# Designing a minibinder for thioredoxin domain-containing protein 17

Target sequence: MTLDGTSESPSHQVHSHHSAMASPTHLHKASSVFEFRAWGQECHSRIPKFFGYFYGNEDPTTGRSWCPDCVIAEPIIKEALKHAPDGTQMIRTAVGNRDEWKNPENEWRRELKLKCIPTLIKFVEGREVDRLEELDCASPDRVSEFLQDC

Starting binder sequence: PPPPPAAARRRRRRRFIRILRRLYREFVEAGDYDFLLYIFRRMLRSKNLSPDERRMIIELLIRVIRKRAAANQ

Folding the sequences together gives this model.
């Protein structure tokens, strides 16, 4: 199933204003390959560039990822995103709990060749063009540069 | 494109340090010392650390070790 460019709401897109107000960042959430690809289609139809950020699921009671590297990277990526170009699109994607991620049959390992988390991937014209992995996602300079690069 | 000005890099690193100190406080208050030890040791193996970042992480690591030892008494 493909989510169209108005998956949040058809009326939302129809009623979208070409407002003078900046729309700094379009942040979407996915927890399956299907959802990720649907949001990717919507992002591509708007502007053919978007980022995928892949992390280990967060405990609903604490809000913390089971993945220590992801706990560190999350606030750094969030802060960097505040200073990214207006209109930057990111799909924040949960790849599973610890057991699901450690399973070599995890769908993300197959579908996107993910080897580690956290991973940040740049998509341009529907294709992955670069990625940042593990502790590179915790480097503010590397993340800021990655989000600003065309 | 030209590299960012030195002042912008300095402000970015100060925000990074504040993020690390906030995480340290939150996890120490929760008693999650092993989590912090793992993270800080892992970050120190990174080739991308600036000298200032390395110093700050070492300082935080020493504080975690001391807090953990005190909590075990």
């Amino acid at each position: 199933m493909t989510l169209d460019g108005t998956s949040e709401s058809p009326s939302h897109q129809v009623h979208s204003h070409h407002s003078a107000m900046a729309s700094p960042t379009h942040l979407h959430k996915a927890s399956s390959v299907f959802e990720f690809r649907a949001w990717g289609q919507e992002c591509h139809s708007r502007i053919p560039k978007f980022f995928g950020y892949f992390y280990g699921n967060e405990d609903p009671t604490t809000g913390r990822s089971w993945c220590p590297d992801c706990v560190i990277a999350e606030p750094i990526i969030k802060e960097a995103l505040k200073h990214a170009p207006d209109g930057t699109q990111m799909i924040r994607t949960a790849v599973g709990n610890r057991d699901e991620w450690k399973n070599p049959e995890n769908e993300w390992r197959r579908e996107l060749k993910l080897k580690c988390i956290p991973t940040l991937i740049k998509f341009v014209e529907g294709r992955e063009v670069d990625r940042l992995e593990e502790l590179d996602c915790a480097s503010p300079d590397r993340v800021s540069e990655f989000l600003q690069d065309c | 494109p030209p590299p960012p000005p030195a002042a912008a890099r300095r402000r970015r690193r100060r925000r990074f340090i504040r993020i690390l100190r906030r995480l340290y406080r939150e996890f120490v208050e929760a008693g999650d010392y092993d989590f912090l030890l793992y993270i800080f040791r892992r970050m120190l193996r990174s080739k991308n650390l600036s000298p200032d970042e390395r110093r700050m992480i070492i300082e935080l690591l020493i504080r975690v070790i001391r807090k953990r030892a005190a909590a075990n008494q």

The target is thioredoxin domain-containing protein 17 from Parachela, possibly a single domain of it, and the binder is a helical miniprotein of 73 residues. The site is mostly helical. One part of it runs from target Pro68 to His83, with Arg64 in a nearby loop, and another runs from target Glu134 to Arg142. Both mix nonpolar and charged side chains.

All structures and binding effects here are computed estimates, which experiments would have to confirm. Each step makes one change to the baseline, meaning the best design so far. The first baseline is the starting binder, which the model cannot place on the target with confidence.

## 1. p.Arg13Lys

Predicted affinity stays about the same with p.Arg13Lys, in the binder's first helix. Lysine keeps the positive charge and much of the reach of arginine, and neither version has a reliable pose. The baseline keeps Arg13.

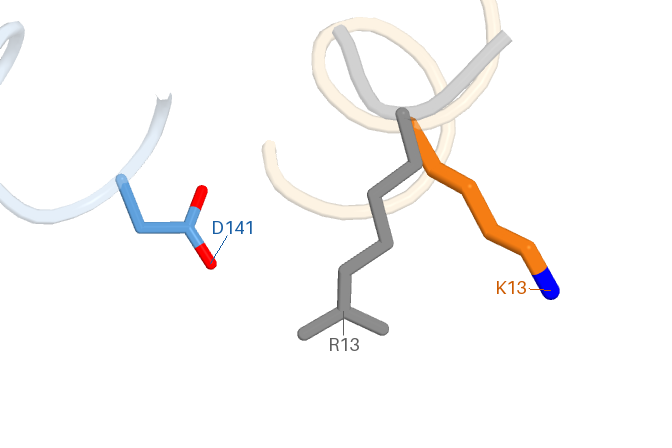
The p.Arg13Lys change near target Asp141, with the old side chain in gray, the new one in orange and target residues in blue. Each close-up shows one of several predicted models, with close polar atoms joined by dashes; the text follows the consensus of the predictions, so the two can differ.

## 2. p.Leu20Gly

The change p.Leu20Gly is predicted to weaken binding. The binder's placement is uncertain before and after, so no lost contact can be identified. Glycine removes a hydrophobic side chain and makes the backbone more flexible, which may destabilize the first helix. Leu20 stays.

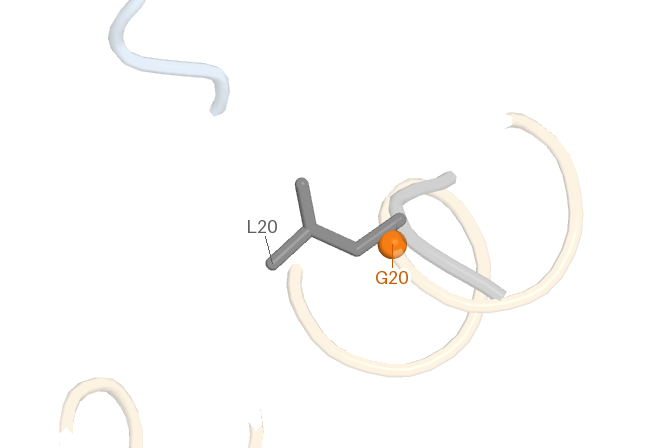
The p.Leu20Gly change, with the old binder overlaid on the new pose and no target residue near enough to draw.

## 3. p.Arg42Asn

With p.Arg42Asn, in the second helix, the binder is less likely to bind, by the model. A long, positive side chain becomes a short, neutral one that is less suited to helices. Either difference could matter, but neither design has a dependable pose to examine. The change is dropped.

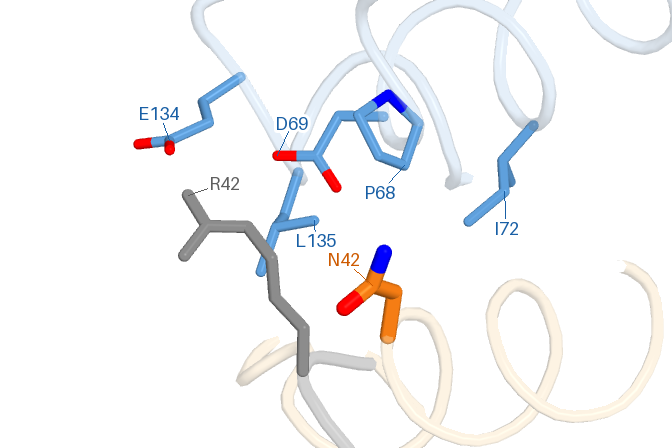
The p.Arg42Asn change with target Pro68, Asp69, Ile72, Glu134 and Leu135.

## 4. p.Glu26Gly

Back in the first helix, p.Glu26Gly leaves predicted binding essentially unchanged. The baseline is too uncertainly placed to assign Glu26 a partner, and Gly26 makes no consistent contact with the target. A neutral result in so unsettled a complex says little about the position. Glu26 is retained.

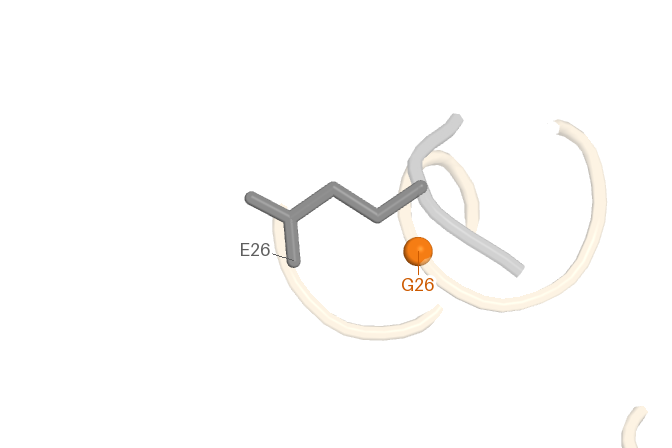
The p.Glu26Gly change, with the old binder superposed on the new pose and no target residue within drawing range.

## 5. p.Arg22Phe

Predicted affinity falls with p.Arg22Phe. This trades a charged side chain on the first helix for an aromatic ring, which generally pays off only when it has a nonpolar surface to cover. With the pose still unresolved, contacts cannot explain the loss. The baseline remains the starting binder.

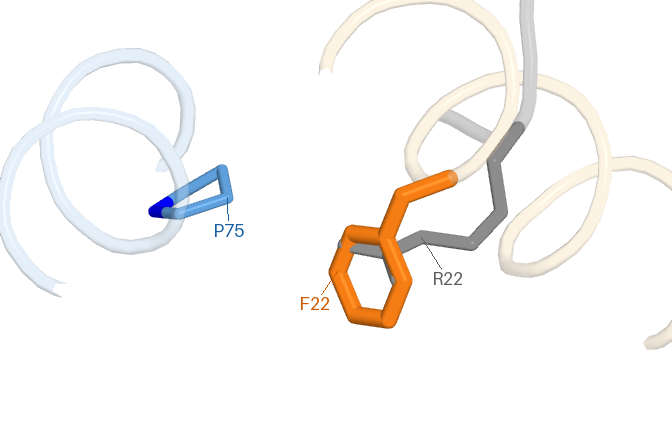
The p.Arg22Phe change beside target Pro75.

## 6. p.Tyr38Phe

The change p.Tyr38Phe makes no appreciable difference to predicted affinity. It removes the hydroxyl from a ring on the second helix, and the model remains unsure where the binder sits. Tyr38 is kept.

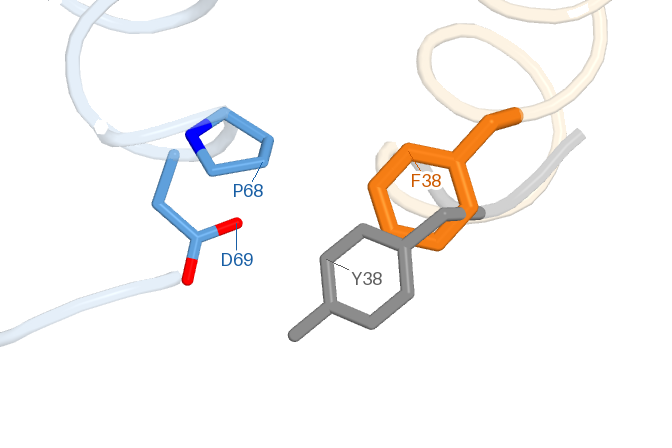
The p.Tyr38Phe change with target Pro68 and Asp69.

## 7. p.Phe35Tyr

The change p.Phe35Tyr is predicted to strengthen binding. The Phe35 design has no trustworthy pose, whereas Tyr35, also in the second helix, can be seen resting against target Arg64. Tyrosine keeps the flat ring and adds a polar tip, which plausibly suits a charged neighbor at the edge of a site, although no hydrogen bond is identified. Tyr35 enters the baseline.

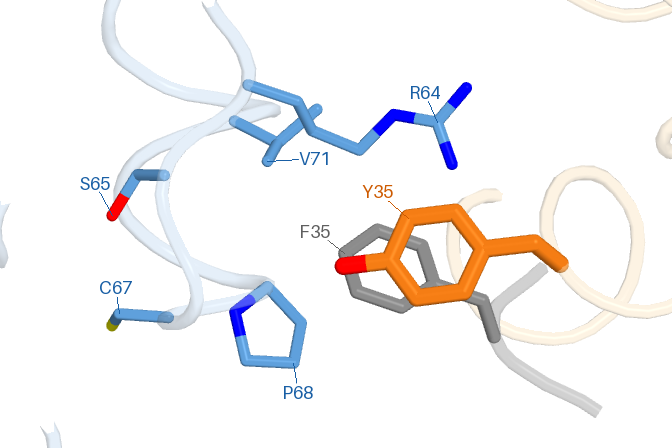
The p.Phe35Tyr change with target Arg64, Ser65, Cys67, Pro68 and Val71.

## 8. p.Arg45Gln

Predicted affinity rises with p.Arg45Gln, near the end of the second helix. Both the old and the new side chain only graze target Leu135. The difference appears a helical turn away, where binder Arg42 now packs against that leucine. The benefit may therefore be indirect, with a smaller, neutral neighbor letting Arg42 settle against the target. Gln45 is carried forward.

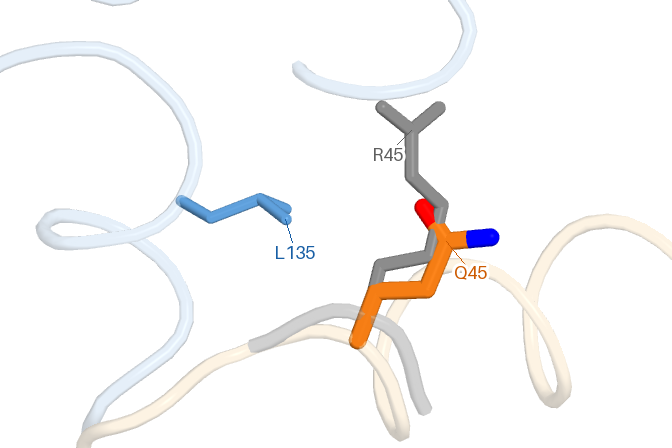
The p.Arg45Gln change next to target Leu135.

## 9. p.Arg42Lys

The change p.Arg42Lys is predicted to weaken binding sharply. In the baseline, binder Arg42 forms salt bridges with target Asp69 and Glu134 and lies against Ile72 and Leu135, linking both parts of the site. With lysine, the model can no longer place the binder reliably.

Since lysine is also positive, charge alone seems insufficient. Arginine's broad, flat guanidinium group can donate hydrogen bonds in several directions, and probably spans the acids in a way that a single amino group cannot. Arg42 stays.

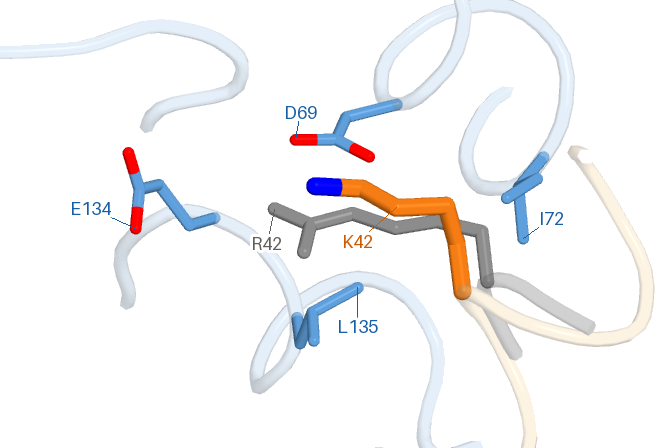
The p.Arg42Lys change among target Asp69, Ile72, Glu134 and Leu135.

## 10. p.Gln45Tyr

By the model, p.Gln45Tyr makes the binder less likely to bind. Tyrosine, like glutamine, only brushes target Leu135, so the larger ring brings no extra packing. Its bulk may be awkward here, but the contacts do not show a cause. The baseline keeps Gln45.

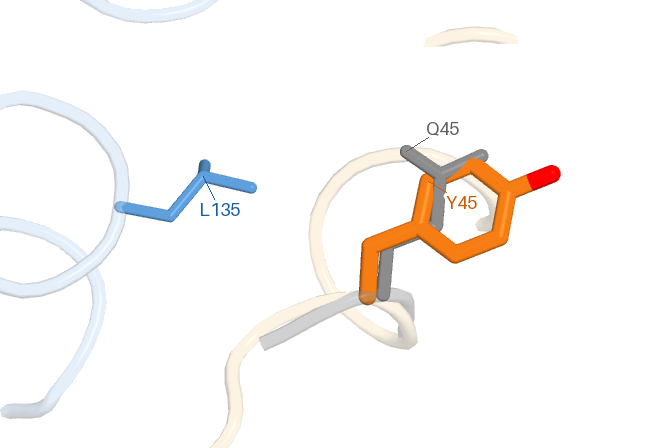
The p.Gln45Tyr change beside target Leu135.

## 11. p.Arg42Thr

Predicted affinity falls steeply with p.Arg42Thr. Arginine's salt bridges to target Asp69 and Glu134 and its packing on Ile72 and Leu135 give way to an uncertain pose. Threonine is short and uncharged, so it presumably can neither reach across this surface nor offset the acids. The change is discarded.

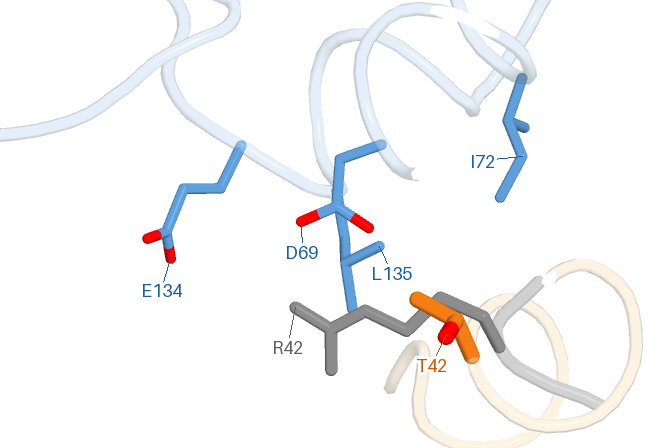
The p.Arg42Thr change with target Asp69, Ile72, Glu134 and Leu135.

## 12. p.Arg12Asp

Reversing a charge in the first helix, p.Arg12Asp is predicted to weaken binding. Binder Arg12 packs against target Asp141 and forms a salt bridge with it. Asp12 instead puts a negative charge close to that same acid. Replacing attraction with repulsion is the likely reason for the loss, and Arg12 remains.

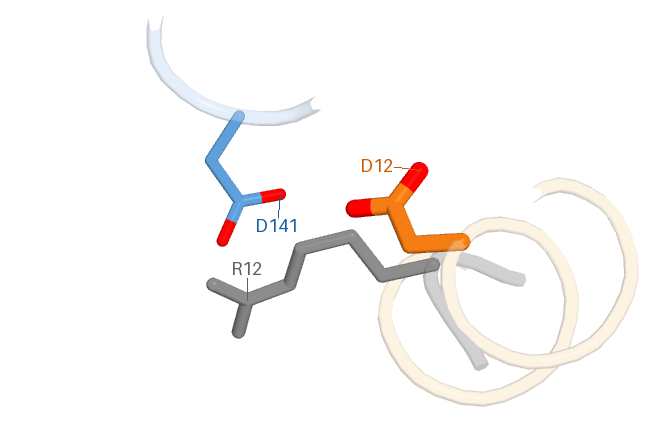
The p.Arg12Asp change near target Asp141.

## 13. p.Gln45Leu

With p.Gln45Leu, predicted affinity holds roughly level. Leucine might seem a natural partner for target Leu135, but it makes the same glancing contact as glutamine. Across the variants at binder position 45, the medium-sized glutamine and leucine fare better than the larger arginine and tyrosine, suggesting that size matters more than hydrophobicity. Gln45 stays in the baseline.

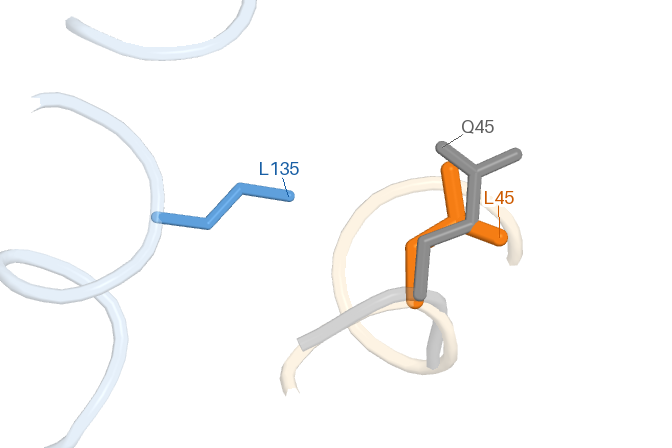
The p.Gln45Leu change alongside target Leu135.

## 14. p.Arg42Gln

The binder is far less likely to bind with p.Arg42Gln, according to the model. Glutamine can donate hydrogen bonds but cannot reproduce the salt bridges to target Asp69 and Glu134, and the pose again becomes unreliable. Asparagine, lysine, threonine and glutamine all fall short here, which suggests that the position needs arginine's combination of length, charge and shape. Arg42 is retained.

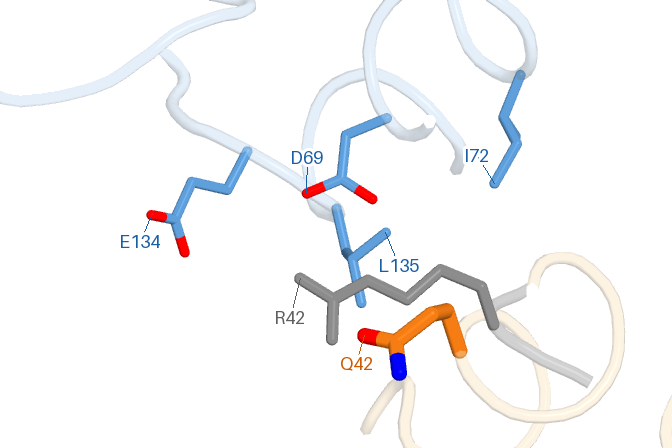
The p.Arg42Gln change amid target Asp69, Ile72, Glu134 and Leu135.

## 15. p.Leu23Ile

Predicted affinity falls with p.Leu23Ile, in the first helix. Both side chains rest on target Pro75, but other contacts shift. Binder Tyr35 and Ile39 gain packing on target Pro68, and binder Ser46 gains a hydrogen bond to the backbone of target Leu135. Meanwhile, binder Arg12 stops packing on target Asp141.

These shifts do not clearly account for the result. Isoleucine branches close to the backbone and may fit the helix less comfortably. Leu23 stays.

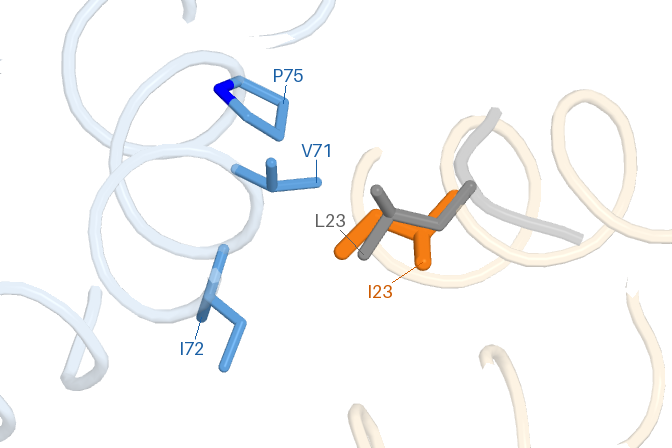
The p.Leu23Ile change with target Val71, Ile72 and Pro75.

## 16. p.Asp32Glu

The change p.Asp32Glu is predicted to strengthen binding greatly. Binder residue 32 lies in the loop between the first two helices, and both acids form a salt bridge with target Arg64. The differences are along the first helix: binder Arg12 now packs on target Ser144, binder Arg15 forms a salt bridge with target Glu79, and binder Phe16 meets target Ile76. Binder Leu23 loses its contact with target Pro75.

Glutamate is one methylene longer than aspartate. That extra reach may preserve the salt bridge while allowing the first helix to sit more favorably. Glu32 joins the baseline.

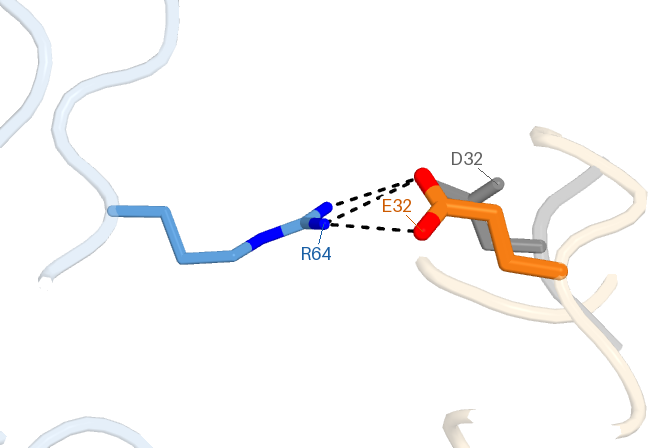
The p.Asp32Glu change with target Arg64.

## 17. p.Glu53Gln

In the third helix, p.Glu53Gln makes the binder more likely to bind, by the model. Binder Glu53 holds a negative charge near target Asp141. Glutamine has nearly the same shape without the charge and only lightly contacts target Pro140 and Asp141, so relief of repulsion is the likely benefit.

Elsewhere, binder Glu26 gains a salt bridge with target Arg64, and binder Phe27 packs on target Val71. The contacts of binder Arg12 with target Ser144 and of binder Phe16 with target Ile76 disappear. Gln53 is carried forward.

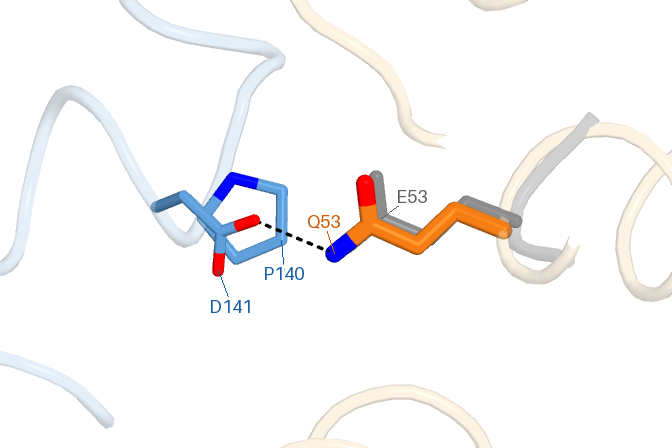
The p.Glu53Gln change near target Pro140 and Asp141.

## 18. p.Ser46Ile

Predicted binding is about unchanged by p.Ser46Ile, in the loop after the second helix. Serine hydrogen-bonds to the backbone of target Leu135, while isoleucine packs on target Ala138 and Ser139. Binder Phe16 and Tyr35 also gain packing on target Ile76 and Arg64, respectively.

Against this, binder Glu26 loses its salt bridge to target Arg64, binder Arg42 loses its bridge to target Glu134, and binder Phe27 leaves target Val71. The gains and losses appear to cancel, and Ser46 stays.

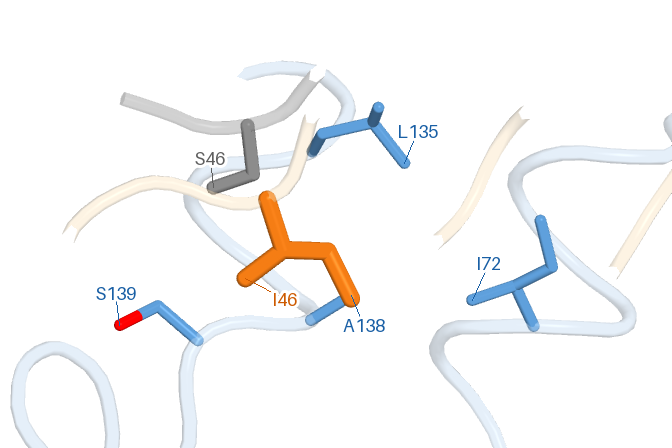
The p.Ser46Ile change with target Ile72, Leu135, Ala138 and Ser139.

## The resulting design

The best design is the one from step 17, carrying p.Asp32Glu/p.Phe35Tyr/p.Arg45Gln/p.Glu53Gln. It is predicted to bind far more strongly than the starting binder, and its interface is modelled with confidence.

Final binder sequence: PPPPPAAARRRRRRRFIRILRRLYREFVEAGEYDYLLYIFRRMLQSKNLSPDQRRMIIELLIRVIRKRAAANQ

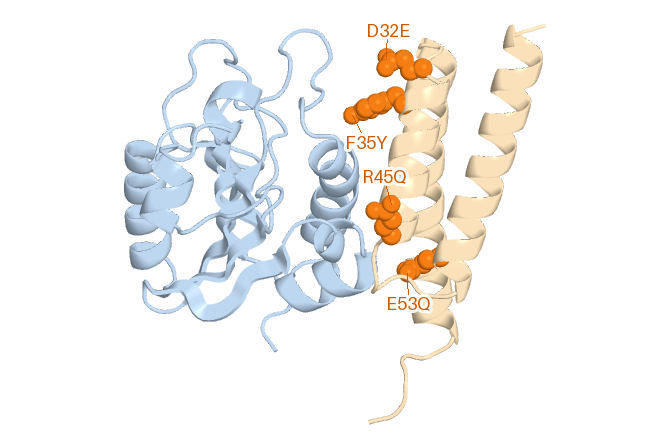
The final complex, with the target in pale blue, the binder in pale orange and the side chains that differ from the start as orange spheres.

## What this target wants from a binder

Above all, the predictions favor arginine at binder position 42, pairing with target Asp69 and Glu134 while packing on Ile72 and Leu135. They also favor matched charges around the site. Target Arg64 pairs with binder Glu26 and Glu32, and the longer acid is strongly preferred at 32. Target Asp141 suits a positive residue at binder position 12 and a neutral amide at 53.

Nonpolar packing fills out the modelled interface. Binder Tyr35, preferred over phenylalanine, joins Tyr38 on target Pro68. Binder Phe27, Ile39 and Met43 cover target Val71 and Ile72, binder Ile19 lies on target Pro75 and Ile76, and binder Phe16 rests on target Pro140. On the polar side, binder Arg15 hydrogen-bonds to target His83, binder Arg18 pairs with target Glu79, and binder Ser46 and Asn48 hydrogen-bond to the target stretch from Leu135 to Ser139. Most of these positions are not varied, so their preferences are inferred from structure alone.

The predictions argue against replacing binder Arg42, even with lysine, against placing acids near target Asp141, and against large side chains at binder position 45. In the first helix, they disfavor glycine at 20, phenylalanine at 22 and isoleucine at 23.